# A helical minibinder against Lentzea carbonic anhydrase

The starting design was a 94-residue minibinder that laid its first two helices across a largely helical surface of carbonic anhydrase from Lentzea. All structures and binding effects described here were predicted by a model and are not experimental findings.

Target sequence: MQRLLDGNKRLLSSQTLHTQTLDQIRRHATGQSPYAQVFGCADSRVPVEAIFDEDFGDVFVTRTAGNVLSEPTIGTIEYGVVALNTPLIMVLGHQSCGAVKAAVEAAKDPAKTPQGALGALVSALVPAAQQVADRGGDVYAAALEAHIRATVATLQGNPVLAGRITDGRLRVVGASYDLATAKVTVY

Starting design: NRYDEAAEINIEFLYNFIKASYRYAKATEKAYNKGDYEKAIRLFYQLAYSMRWLAEQYEYVLKNFDLDEKYKEKIYKDYEEMLKKFLKLAKKIF

In silico complex, binder last:
């Protein structure tokens, strides 16, 4: 975890180390050995490798709009643990998430739920929005935190992962990225 | 214990999916009773998506957490009641 946070600190101080070159790509052509994996949002402003100042092959990344798990994304995360032995899973949300905002509105009025598969994605987030609906303050930040914590809990209960978590070989954490400051804060 | 904490959070989300599904069902029935059948059908499809998430969360909770039998029976009953309401509403609309 500290290595990820150190990369973010370099970003915050404009002291990033990595450029993207063909030589870097060629060095990783024979395999990968990521030291962590990150499950992020698909938001174009949240590129995981850039946020943590990581090189090609350093992190294993899964992304979906609103950090919504599905069977394929869970299988991807399991691969990063079982096949690649990553000792850390970070579930990384971000403030001003469009999917979370849509879920807050749908929790107030079900008719505001988008149609189609986008509506299915938004409806996955509605329970987190409902959990915090009666709280004062920043409801969007609260809904995001509730969803990220629920996602962490889902992964912690996963039987493929649970033995490694119990043995201290794997840690699952939740975090948020602030679009305005570029800071990652662990929950 | 992180495993027990994970179980509690996932059960809470199961019941939040039940609550979300009831809210979609209520909105669907309201639109239907007003004669706004296009809106009722649209909301019914959103209810169906919510029921799909509910079914996935229900299966996940029962597969991955070792709950006592009385607690499993309560969860099953609450899930079954929501499923019955979904099916009743489907028959009303179609």
């Amino acid at each position: 975890m500290q290595r990820l946070l150190d990369g973010n600190k370099r970003l915050l101080s404009s002291q990033t180390l990595h450029t993207q070159t063909l030589d870097q790509i060629r060095r990783h052509a024979t395999g990968q050995s990521p030291y962590a994996q990150v499950f992020g949002c698909a938001d174009s402003r949240v590129p995981v490798e850039a946020i943590f100042d990581e090189d090609f092959g350093d992190v294993f990344v899964t992304r979906t709009a609103g950090n919504v798990l599905s069977e394929p994304t869970i299988g991807t995360i399991e691969y990063g643990v079982v096949a690649l032995n990553t000792p850390l899973i970070m579930v990384l949300g971000h403030q001003s998430c469009g999917a979370v905002k849509a879920a807050v509105e749908a929790a107030k009025d079900p008719a505001k739920t988008p149609q189609g598969a986008l509506g299915a994605l938004v409806s996955a987030l509605v329970p987190a929005a409902q959990q915090v609906a009666d709280r004062g303050g920043d409801v969007y930040a609260a809904a995001l935190e509730a969803h990220i914590r629920a996602t962490v809990a889902t992964l912690q209960g996963n039987p493929v992962l649970a033995g490694r978590i119990t043995d201290g070989r794997l840690r699952v954490v939740g975090a948020s990225y602030d679009l305005a400051t570029a800071k990652v804060t662990v929950y | 214990n992180r495993y027990d904490e994970a179980a509690e959070i996932n059960i809470e989300f199961l019941y939040n999916f039940i609550k979300a599904s009831y809210r979609y069902a209520k909105a669907t029935e309201k639109a239907y009773n007003k004669g706004d059948y296009e809106k009722a059908i649209r909301l019914f499809y959103q209810l169906a998506y919510s029921m799909r998430w509910l079914a996935e969360q229900y299966e996940y909770v029962l597969k991955n957490f070792d709950l006592d039998e009385k607690y499993k029976e309560k969860i099953y009953k609450d899930y079954e009641e929501m499923l019955k309401k979904f099916l009743k509403l489907a028959k009303k609309i179609f």

Binder helix 1 ran the length of the site, with A6, I9 and N10 around target A153, F13 and F17 against target P127, and Y24 and A27 on target P110. From helix 2, binder L43 met target P110 and A111, while Y49 and W53 lay around target A120. Binder Y60, N64 and the loop residue F65 covered the target stretch from T154 to P159.

Each step made one or more replacements in the parent sequence, meaning the best design up to that point.

## Helix 2 and the adjoining loop

Step 1 made the replacement Y49->H in binder helix 2, and predicted affinity increased. The tyrosine had rested against target G116 and A120. Histidine kept the A120 contact and formed a hydrogen bond to the G116 backbone, suggesting that a smaller polar ring suited this target loop. H49 was carried forward.

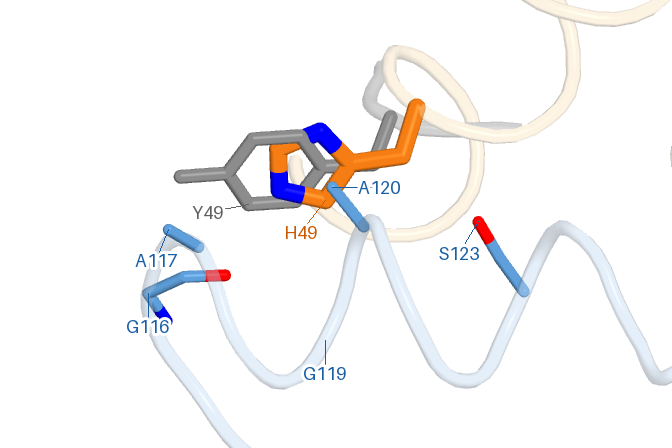
Y49->H beside target G116, A120 and S123, with the old side chain in gray, the new one in orange and target residues in blue. Only one of the repeated predictions is pictured each time, with dashes for its possible hydrogen bonds; some don't hold up in repeat predictions, and the text doesn't count them.

Step 2 combined L43->P in helix 2 with F65->W in the following loop, and the variant came out far behind in the prediction. In the parent sequence, L43 had touched target P110 and A111, and F65 had touched target G157, but the variant could not be placed reliably on the target. Proline may have disrupted the helix, or tryptophan may have been too bulky. The effects were not separated, and neither replacement was kept.

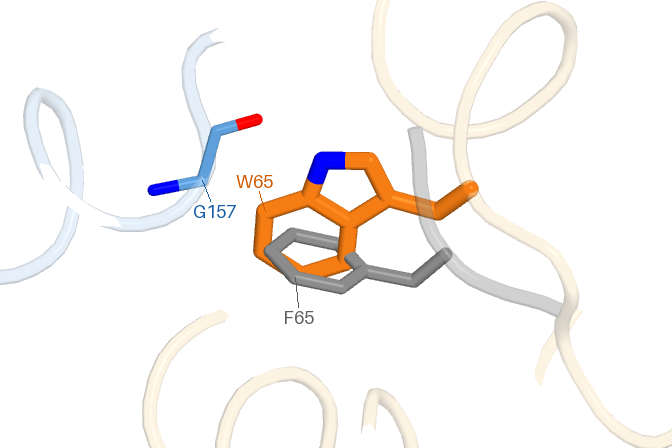
F65->W near target G157, with the variant superimposed on the earlier design's pose.

## The middle of the interface and its rim

In step 3, F17->Q in helix 1 lowered predicted affinity. Phenylalanine had spanned target A124 and P127, whereas glutamine reached only P127. Binder N16 gained a contact with target Q131, but this apparently did not make up for taking an aromatic ring off a nonpolar patch. F17 stayed.

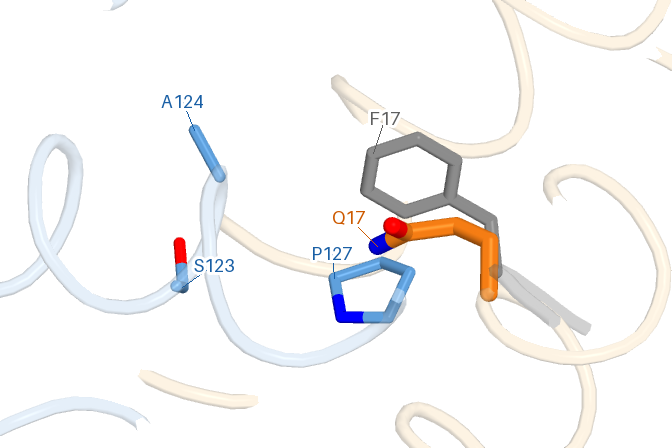
F17->Q beside target S123, A124 and P127.

Step 4, E56->R in helix 2, scored below the parent sequence and was dropped. The glutamate had made no lasting contact with the target, and arginine only grazed target L69, S70 and E71. Elsewhere, binder E12 gained a hydrogen bond to target Q131. These contacts did not explain the decline.

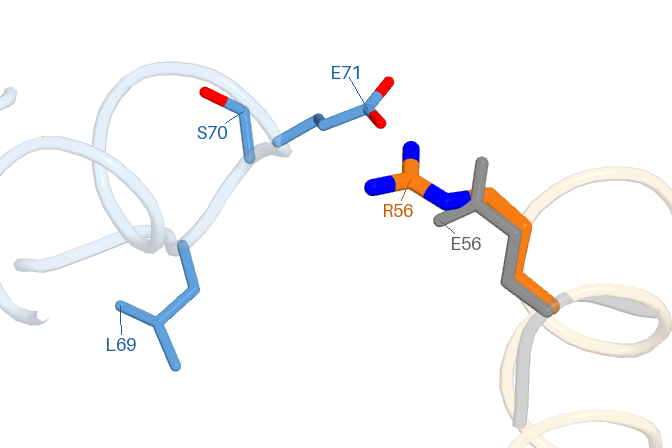
E56->R near target L69, S70 and E71.

With F13->T in helix 1, step 5 came out ahead in the prediction. Phenylalanine had lain against target P127 and A150, while threonine scarcely reached A150, so added contact was not the explanation. One possibility is that the large ring had crowded the interface and a smaller residue let the helix settle. T13 entered the parent sequence.

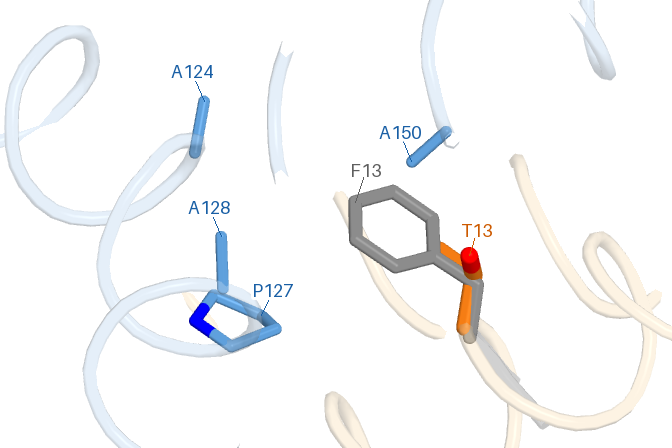
F13->T among target A124, P127, A128 and A150.

Step 6 paired E12->M with R23->K, both in helix 1, and predicted affinity was essentially unchanged. Methionine replaced the glutamate's hydrogen bond to target Q131 with simple packing. Arginine had been leaning on target Q130 in this parent sequence, whereas lysine bonded to the backbone of target A107 and touched P110. The gains and losses may have cancelled, and the pair was not adopted.

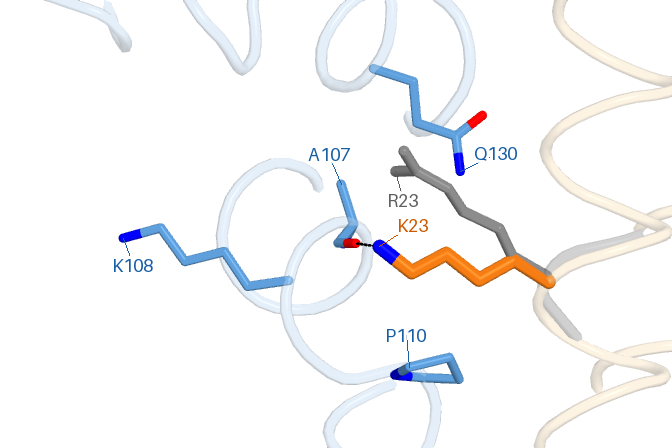
R23->K with target A107, K108, P110 and Q130.

Step 7 repeated F17->Q, now with T13 one helical turn away, and predicted affinity was again lower. Glutamine once more held target P127 and lost A124. Binder E12 and N16 picked up contacts with target Q131, and binder K19 with target Q130, but these additions seemed a poor substitute for covering the nonpolar patch. The parent sequence kept F17.

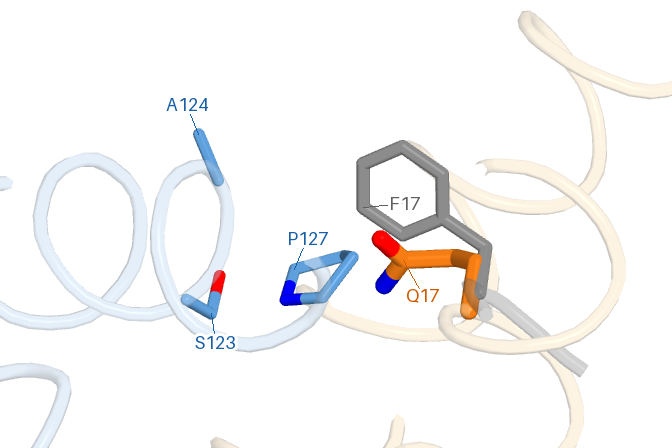
F17->Q facing target S123, A124 and P127.

Step 8 returned to E56->R in helix 2, which this time scored about level with the parent sequence. Glutamate had no persistent partner on the target, and arginine only brushed target S70 and E71. Bringing a positive charge near that acidic residue had given no predicted benefit in either background, and binder E56 remained.

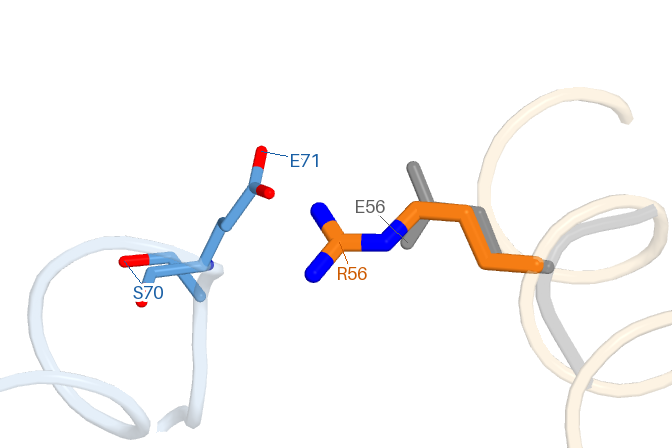
E56->R near target S70 and E71.

## Around target A153 and P127

Step 9 introduced A6->Q near the start of helix 1, and predicted affinity decreased sharply. Alanine had sat directly on target A153. Glutamine gave up that contact to lie against target Q156 and hydrogen bond with it. The close fit between two small side chains was probably worth more than the new polar interaction, and A6 was retained.

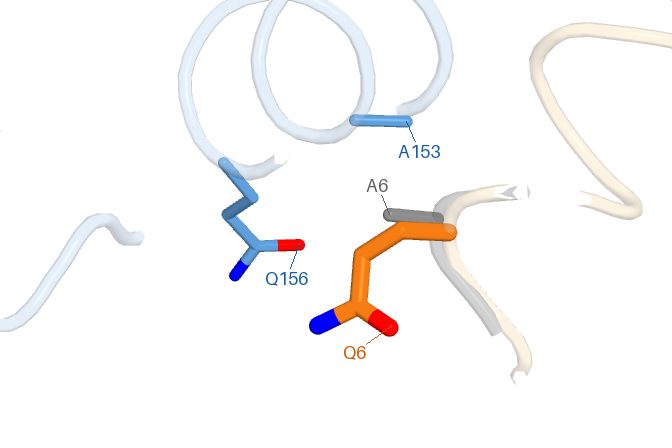
A6->Q beside target A153 and Q156.

In step 10, F17->I in helix 1 and F65->Y in the loop together came out behind in the prediction. Isoleucine touched target P127 but not A124, and tyrosine kept only a marginal version of the contact with target G157. The hydrogen bonds from binder N10 to target T154 and from binder H49 to the target G116 backbone also disappeared. Neither replacement could be blamed alone, although isoleucine shared glutamine's failure to cover A124. Both were discarded.

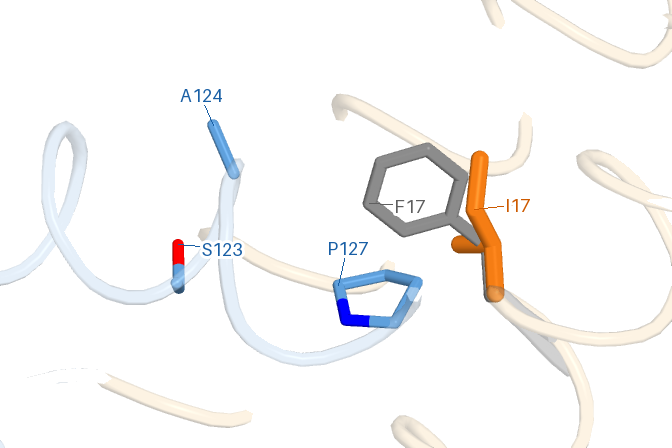
F17->I against target S123, A124 and P127.

Step 11 made Q57->R in helix 2 and K77->R in helix 3, and predicted affinity was higher. Glutamine had not engaged the target consistently, but the longer R57 reached target T154 with a hydrogen bond, while binder N10 lost its own bond to that residue. Position 77 had no stable target contact before or after. R57 was therefore the likelier contributor, though it was not tested alone. Both arginines were carried forward.

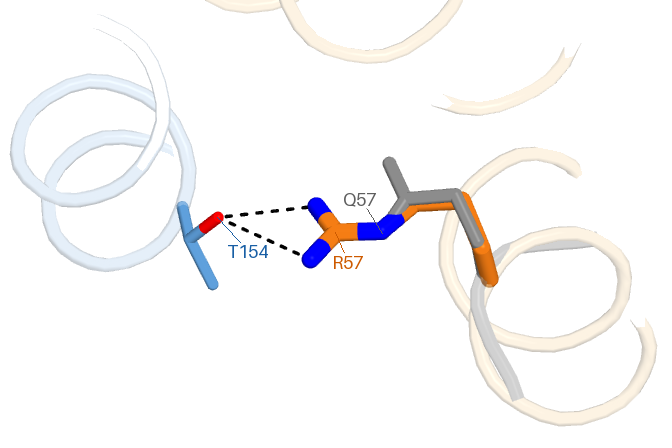
Q57->R beside target T154.

Step 12, with A20->L and A27->N in helix 1, scored far below the parent sequence. Binder A20 had been just within reach of target V126, P127 and Q130, and binder A27 had rested on target P110. The model found no dependable binding arrangement for the variant. Since both alanines faced the target, one or both larger side chains may have kept the helix from seating. The alanines stayed.

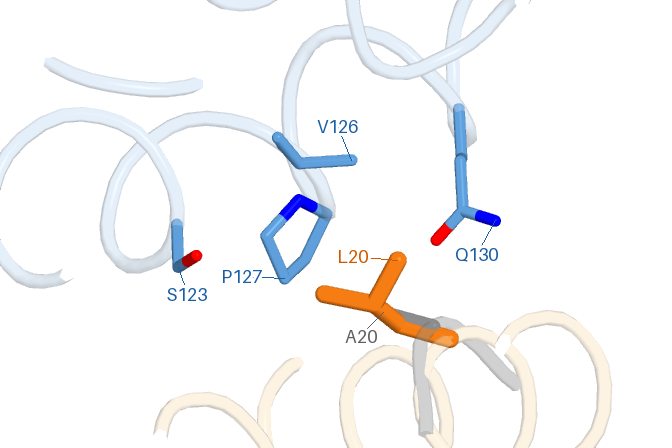
A20->L near target S123, V126, P127 and Q130.

Predicted affinity decreased in step 13, which tried N10->Q in helix 1. Asparagine had bonded to the backbone of target A153. Glutamine, longer by a methylene, bonded instead to the backbone of target A150 and to T154, and lay against A153 and T154. The backbone of binder N16 also gained a bond to target Q130. The richer contacts did not account for the result, unless the original bond had better geometry. N10 was kept.

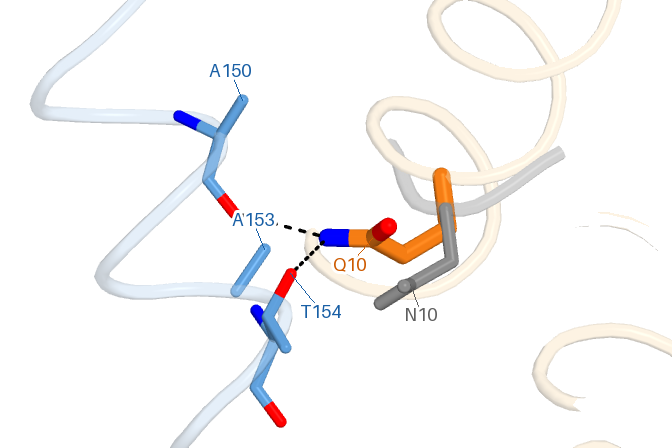
N10->Q among target A150, A153 and T154.

Step 14 put A6->F into helix 1 and came out behind in the prediction. The ring preserved the alanine's contact with target A153 and added one with Q156. Taken with the glutamine variant, this suggested that the position had little room for a large side chain, whether polar or nonpolar. The parent sequence did not change.

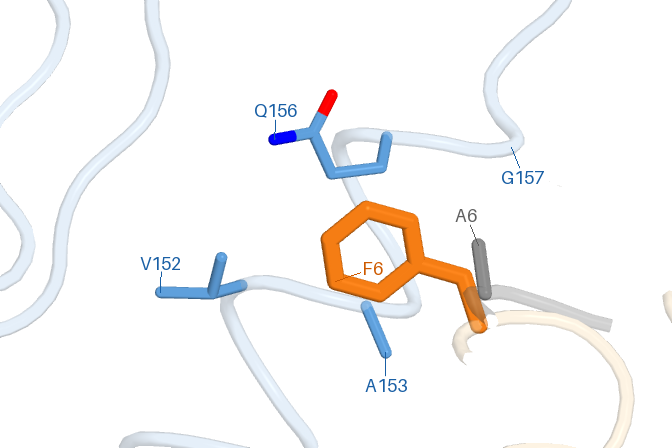
A6->F with target V152, A153, Q156 and G157.

## Target Q130 and the ends of the site

Step 15, K19->Q in helix 1, left predicted affinity about where it was. Lysine and glutamine each made only glancing contact with target Q130, as might be expected of a rim position that contributed little. K19 remained in place.

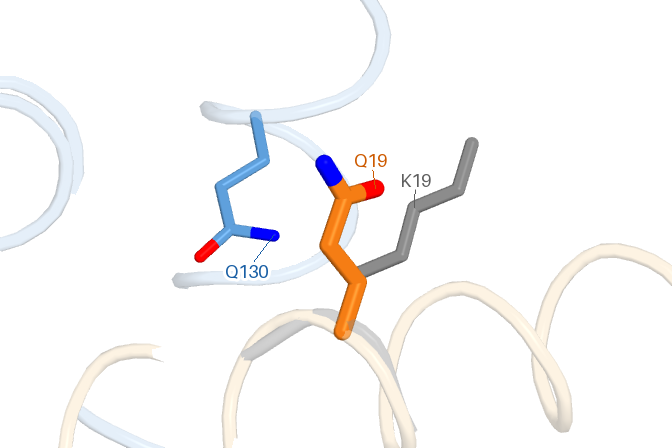
K19->Q near target Q130.

In step 16, the helix 2 replacements L43->F and R57->F scored below the parent sequence. F43 met target P110 and A111 just as leucine had. F57 could not supply the arginine's hydrogen bond and hardly reached target T154. Binder N10 regained its bond to T154 and pressed against target A153, and binder E12 touched target Q131. Losing the arginine was a plausible cause, but extra bulk at position 43 could not be excluded. Neither replacement was adopted.

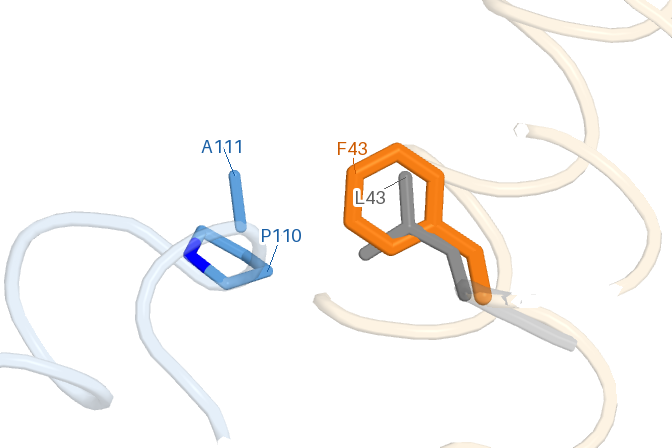
L43->F against target P110 and A111.

Step 17 combined R2->V and N16->A in helix 1, and predicted affinity increased. Arginine had only skimmed target Q156, whereas valine settled against it, as did binder A6. Asparagine had touched target P127 and bonded to Q131; alanine packed against both, and its backbone bonded to target Q130. Shorter side chains may have let the helix lie closer. Removing R2 may also have eased repulsion from target R171, which had been nearby in the starting design. Both replacements were kept, with their separate shares unknown.

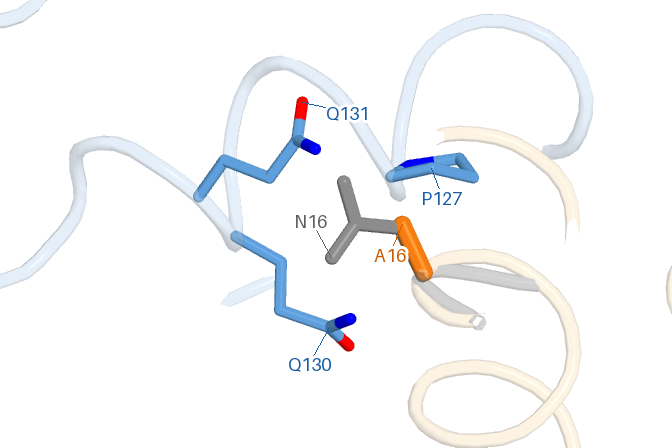
N16->A beside target P127, Q130 and Q131.

## The whole interface

The best design carried R2->V, F13->T, N16->A, Y49->H, Q57->R and K77->R. It came out far ahead of the starting design in the prediction, and its interface was modelled with confidence.

Final design: NVYDEAAEINIETLYAFIKASYRYAKATEKAYNKGDYEKAIRLFYQLAHSMRWLAERYEYVLKNFDLDEKYKEKIYRDYEEMLKKFLKLAKKIF

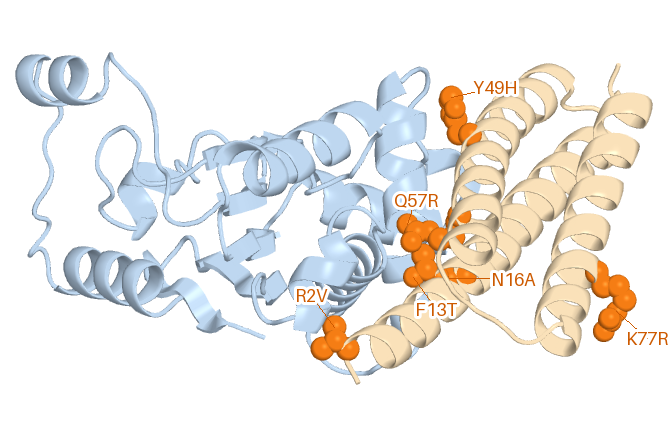
The final complex, with the target in pale blue, the binder in pale orange and side chains that differ from the start as orange spheres.

The predictions favored mostly compact side chains where binder helix 1 crossed the target helices: alanine at position 6 on target A153, asparagine at 10 bonded to the A153 backbone, and threonine at 13. Binder V2 and A16 were favored as a pair. Position 17 was the exception, where phenylalanine alone among the residues tried covered both target A124 and P127.

On helix 2, the predictions favored hydrogen-bonding side chains, with histidine at 49 for the target G116 backbone and, less certainly, arginine at 57 for target T154. Binder I9, Y24, Q46, W53 and Y60 also carried the modelled interface, the three aromatic residues combining packing with hydrogen bonds, but no alternatives to them were tried.

The predictions argued against enlarging binder position 6, lengthening 10 or removing the ring at 17. Paired replacements also cautioned against bulk at 20 and 27, and against a helix 2 proline combined with tryptophan at 65. Changes at rim positions 12, 19, 23 and 56 brought no predicted gain. Overall, this surface, rich in alanine, proline and glycine, appeared to favor a close fit over larger side chains that merely added contacts.